Biochemist: The target is a winged helix-turn-helix transcriptional regulator from Paenibacillus.

Target sequence: MDTATDTLDKMAETFKLLGDRTRLAILGLLREKELCVCNIVDILHMSQPSISQHLRKMKAGGLVHERRQGKWTYYSLKVEDKPYIQQIVMEIPSQASKLKELDGPSLSTVSCD

Starting minibinder sequence: SEEEEEIEEIKEILREAKEEGNHREALEAVRAFLRESGRSRRFVIRAILLIIMEFGNDDDEEEDDDQITELIAELAAEYLAAQ

Structural biologist: All structures and binding changes here are computed predictions, not observations.

Biochemist: Binder E74, in helix 4, has no lasting target contact. Is E74N good or bad for binding?

Structural biologist: Neither, by prediction. N74 finds no partner either, which probably explains it. The starting design remains the template, the best design so far, on which each mutant is built.

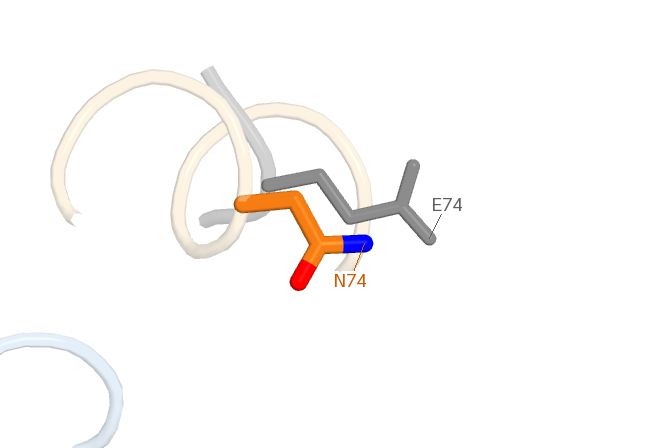
E74N, with no target residue near enough to draw; close-ups show old side chains in gray, new ones in orange and target residues in blue. In every panel, a dashed line is a polar contact in that particular model; only those that persist from model to model count as bonds in the text.

Biochemist: Binder I45, in helix 3, rests against target Q87, I88 and E91, while loop residue E62 has no steady contact. Is binding lost with I45L plus E62R?

Structural biologist: Yes, predicted binding declines. The mutant cannot be placed reliably, so contacts offer no explanation, and either mutation could be responsible.

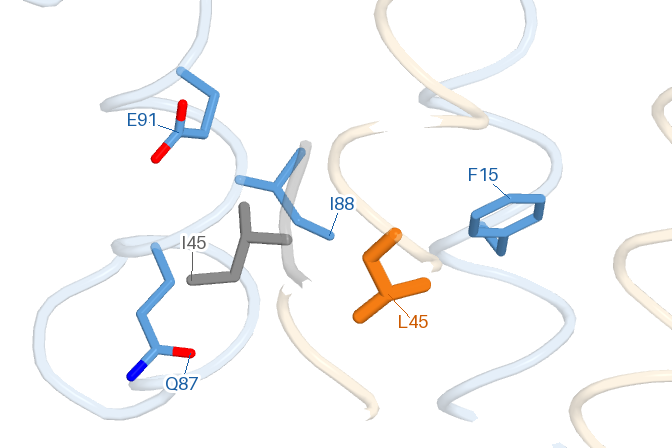
I45L with target F15, Q87, I88 and E91.

Biochemist: A81, in the binder's tail, has no stable partner. Would ordering A81L give me a better binder?

Structural biologist: Yes, a better binder is predicted. Leucine reaches target M11, probably burying hydrophobic surface that alanine is too short to cover. A81L joins the template.

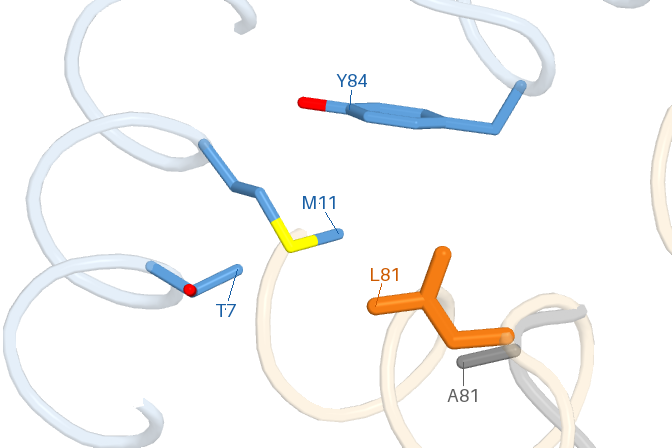
A81L with target T7, M11 and Y84.

Biochemist: Binder loop residue N57 makes a backbone hydrogen bond to target G19, and T69 in helix 4 lies against target F15 and K16. Good or bad: N57G with T69G?

Structural biologist: Bad, in the prediction. G57 keeps the bond, but G69 only grazes F15. Binder I48 also loses F15, while I52 gains target L24. Lost packing or glycine's flexibility may cost binding, but the two mutations aren't separated.

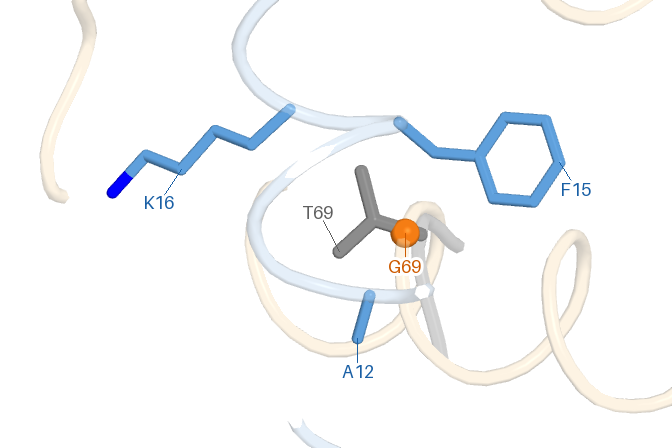
T69G with target A12, F15 and K16.

Biochemist: Binder I72, in helix 4, presses on target F15. Is binding lost with I72A?

Structural biologist: Yes, predicted binding falls steeply, and no trustworthy bound structure emerges. Isoleucine probably gives the aromatic ring hydrophobic cover that a methyl group cannot match.

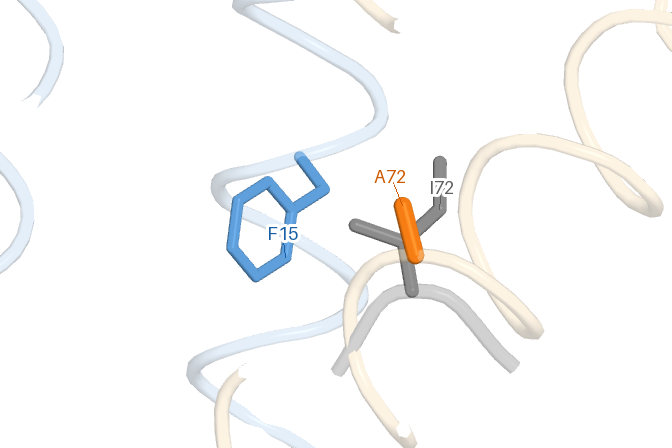
I72A, overlaid on the template's pose, with target F15.

Biochemist: Binder I45 now contacts target Q87 and I88. Would ordering I45A get me a better binder?

Structural biologist: Yes, it's expected to bind better. Alanine keeps both partners. Binder I48 shifts from target F15 to I88, L80 also gains I88, and D58 meets target R21, though R41 loses packing against Q87. The smaller side chain may let the helices settle differently. I45A is carried forward.

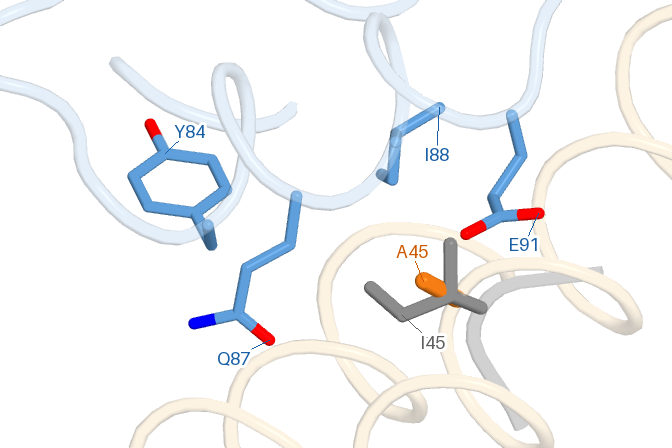
I45A with target Y84, Q87, I88 and E91.

Biochemist: Binder L80, ending helix 4, sits against target Y84 and I88. Is L80D good or bad?

Structural biologist: Bad for predicted binding. Aspartate holds neither contact, and binder R41 loses its hydrogen bond to target Q87. A short, charged side chain probably suits this hydrophobic patch poorly.

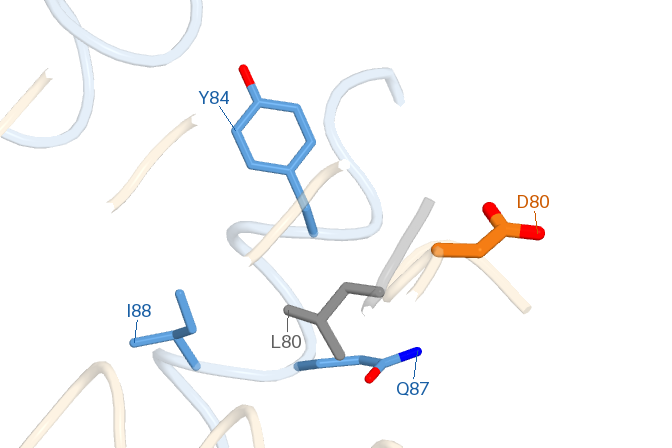
L80D with target Y84, Q87 and I88.

Biochemist: Binder A45 touches target Q87 and I88. T69 and A73 share target A12 and F15, with T69 also on K16 and A73 on M11. Is binding lost with A45M, T69I and A73Q?

Structural biologist: Yes, a large decline is predicted, with no dependable placement. Three larger side chains may crowd the interface, but none can be singled out.

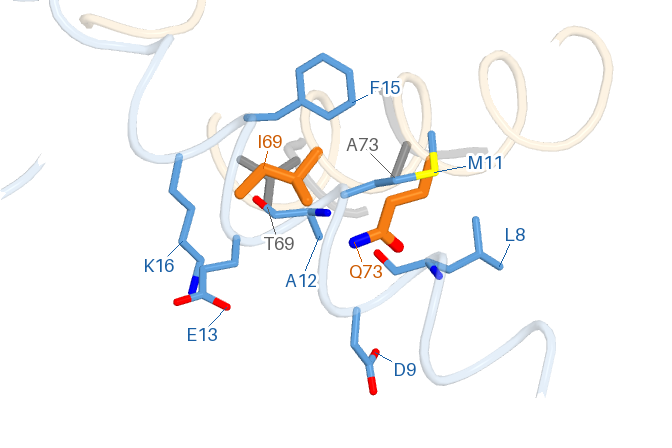
A73Q and T69I, overlaid on the template's pose, with target L8, D9, M11, A12, E13, F15 and K16.

Biochemist: Binder L49, in helix 3, contacts target L24, I88, E91 and I92. L80 covers target Y84 and I88, and L81 covers M11 and Y84. Would a mutant with L49I, L80N and L81K be a better binder to order?

Structural biologist: No, a far worse one is predicted, and its bound position is uncertain. Making two leucines polar plausibly strips away hydrophobic packing, though the altered branching at 49 could also matter.

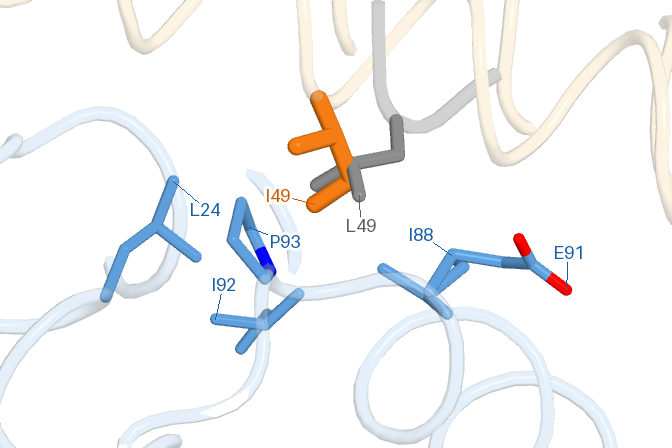
L49I with target L24, I88, E91, I92 and P93.

Biochemist: Binder I48, in helix 3, meets target I88; A73 nestles among target M11, A12 and F15; and E74 brushes target L8. Good or bad: I48L, A73H and E74D?

Structural biologist: Very bad, by prediction. Histidine may be too bulky for alanine's niche, but with three mutations and no reliable structure, that is conjecture.

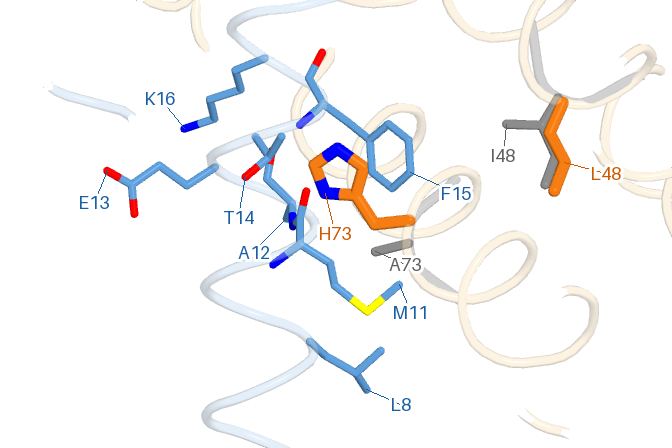
A73H and I48L, overlaid on the template's pose, with target L8, M11, A12, E13, T14, F15 and K16.

Biochemist: Binder M53, in helix 3, skims target L24, and I72 still leans on target F15. Is binding lost with M53E plus I72A?

Structural biologist: Yes, modelled binding declines. E53 lies against L24, A72 still reaches F15, and binder R46 gains a salt bridge to target E91, while D58 loses target R21. Since I72A hurts alone, thinner cover of F15 is the likelier cause.

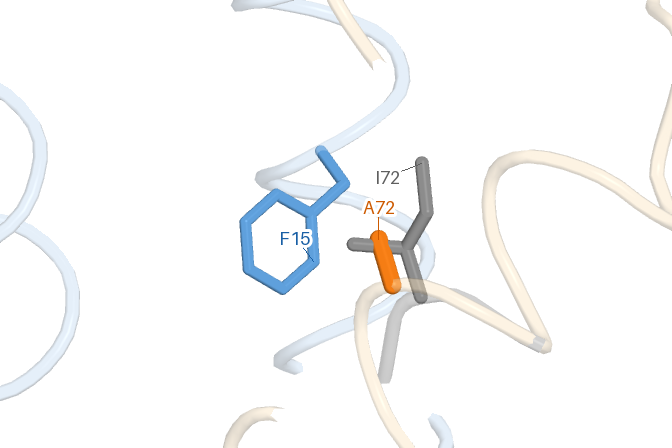
I72A with target F15.

Biochemist: Binder E2 in helix 1 and D64 in the loop have no regular partners, while T69 contacts target A12, F15 and K16. Would ordering E2P, D64I and T69G together improve on my template?

Structural biologist: Yes, the prediction is a better binder. I64 settles on target G19, and binder N57 adds a backbone hydrogen bond to target R21. P2 makes no steady contact, and G69 only brushes A12 and F15. Better seating of the loop may outweigh the packing lost at 69, though no mutation is isolated. All three enter the template.

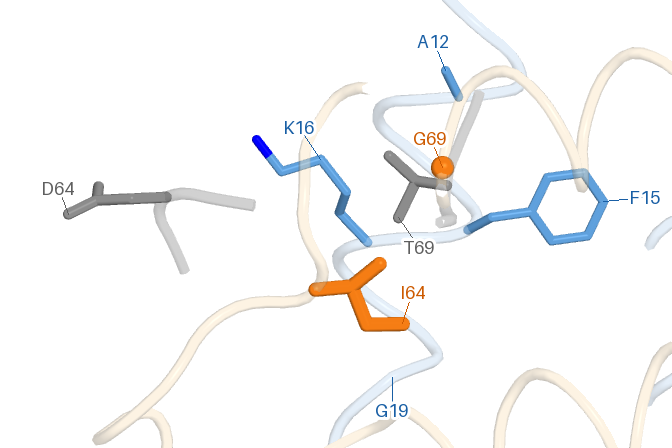
T69G and D64I with target A12, F15, K16 and G19.

Biochemist: Binder M53 grazes target L24, E70 in helix 4 grazes target A12, and A73 fits against target M11, A12 and F15. Are M53K, E70N and A73V together good or bad?

Structural biologist: Bad, by a wide predicted margin. K53 still grazes L24, N70 loses contact, V73 adds target L8, and binder L80 gains target Q87. Those contacts don't explain the drop. Valine might strain a tight site or weaken the helix, but the other mutations may contribute.

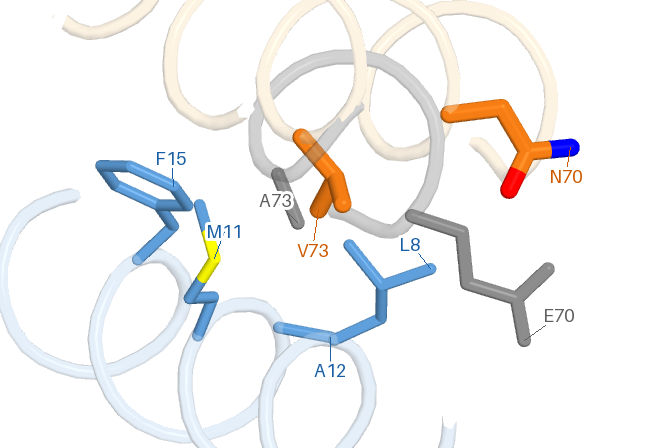
A73V and E70N with target L8, M11, A12 and F15.

Biochemist: Binder A45 meets target Q87 and I88, N57 bonds to the backbone of target G19 and R21, and L81 covers target M11 and Y84. Is binding lost with A45I, N57G and L81I?

Structural biologist: No, it's predicted to be preserved. Those contacts persist, I45 adds target E91, and binder I52 and I64 gain target I88 and K16, respectively. However, binder I48 and L80 leave I88, and L80 also leaves Y84. Gains and losses may cancel, and the template stays.

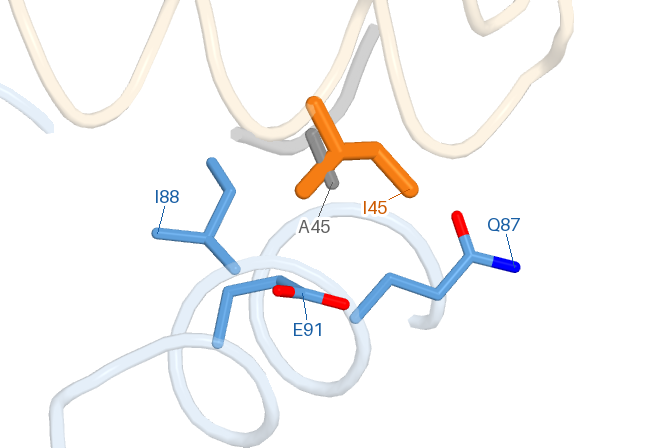
A45I with target Q87, I88 and E91.

Biochemist: Binder M53 lightly touches target L24, and N57 has its backbone bonds to target G19 and R21. Would ordering M53E with N57G give me a better binder?

Structural biologist: Yes, computed binding improves. Both positions keep their contacts, and binder I64 gains target K16. Glycine may ease the loop into place, or glutamate may suit the target's basic residues, but the contacts don't settle it. Both mutations are kept.

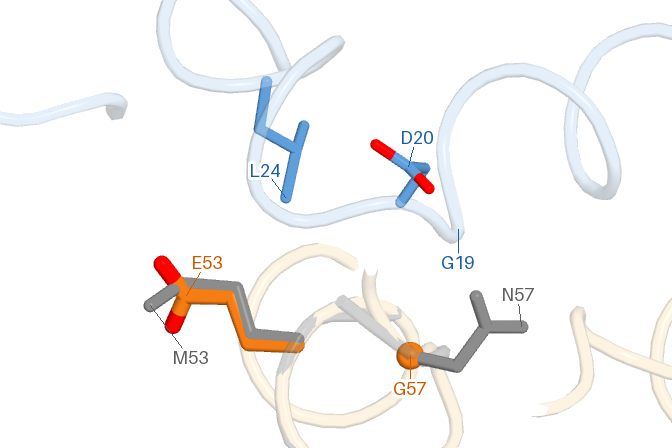
N57G and M53E with target G19, D20 and L24.

Biochemist: Binder E4 in helix 1 and V44 in helix 3 make no persistent target contact. Good or bad: E4D with V44I?

Structural biologist: Neither, as predicted. Both changes are conservative and stay off the interface, which is probably why. They aren't carried forward.

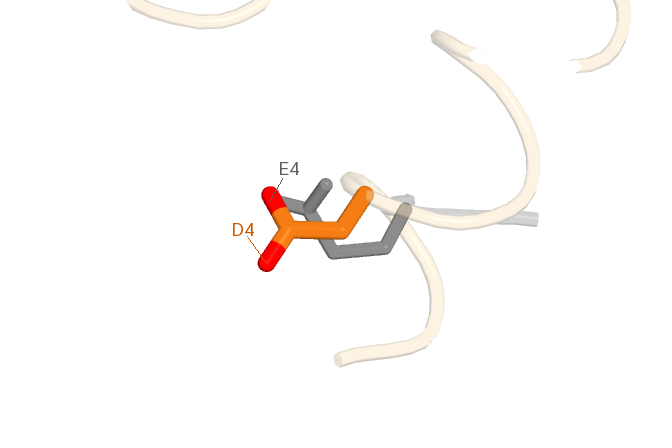
E4D, with no target residue near enough to draw.

Biochemist: Which design is best overall?

Structural biologist: The one carrying E2P, I45A, M53E, N57G, D64I, T69G and A81L. It is predicted to bind far better than the start, with a confidently modelled interface.

Final sequence: SPEEEEIEEIKEILREAKEEGNHREALEAVRAFLRESGRSRRFVARAILLIIEEFGGDDDEEEIDDQIGELIAELAAEYLLAQ

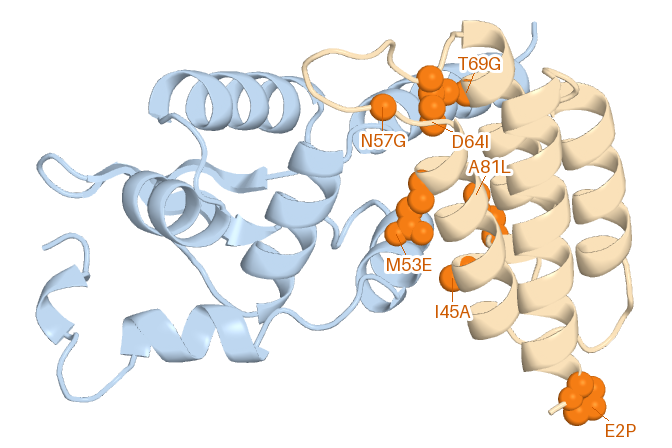
The final complex, with the target pale blue, the binder pale orange and side chains that differ from the start as orange spheres.

Biochemist: What does this target want from a binder?

Structural biologist: The predictions favor hydrophobic cover for its helices: binder I52, I72 and A76 around target F15; I48, L49 and L80 around target I88; and L81 on target M11 and Y84. Among these, alanine is favored at 45, and probably at 73, although larger residues there appear only alongside other mutations.

In the binder's loop, they favor backbone bonds from 57 to target G19 and R21, which asparagine or glycine can supply, with I64 against target K16 and G19. Salt bridges complete the modelled interface, joining binder R42, D58, E63 and D66 to target E91, R21, R23 and K16, respectively.

They argue against shrinking I72, putting aspartate at 80, and combinations that enlarge A73 or make positions 80 and 81 polar.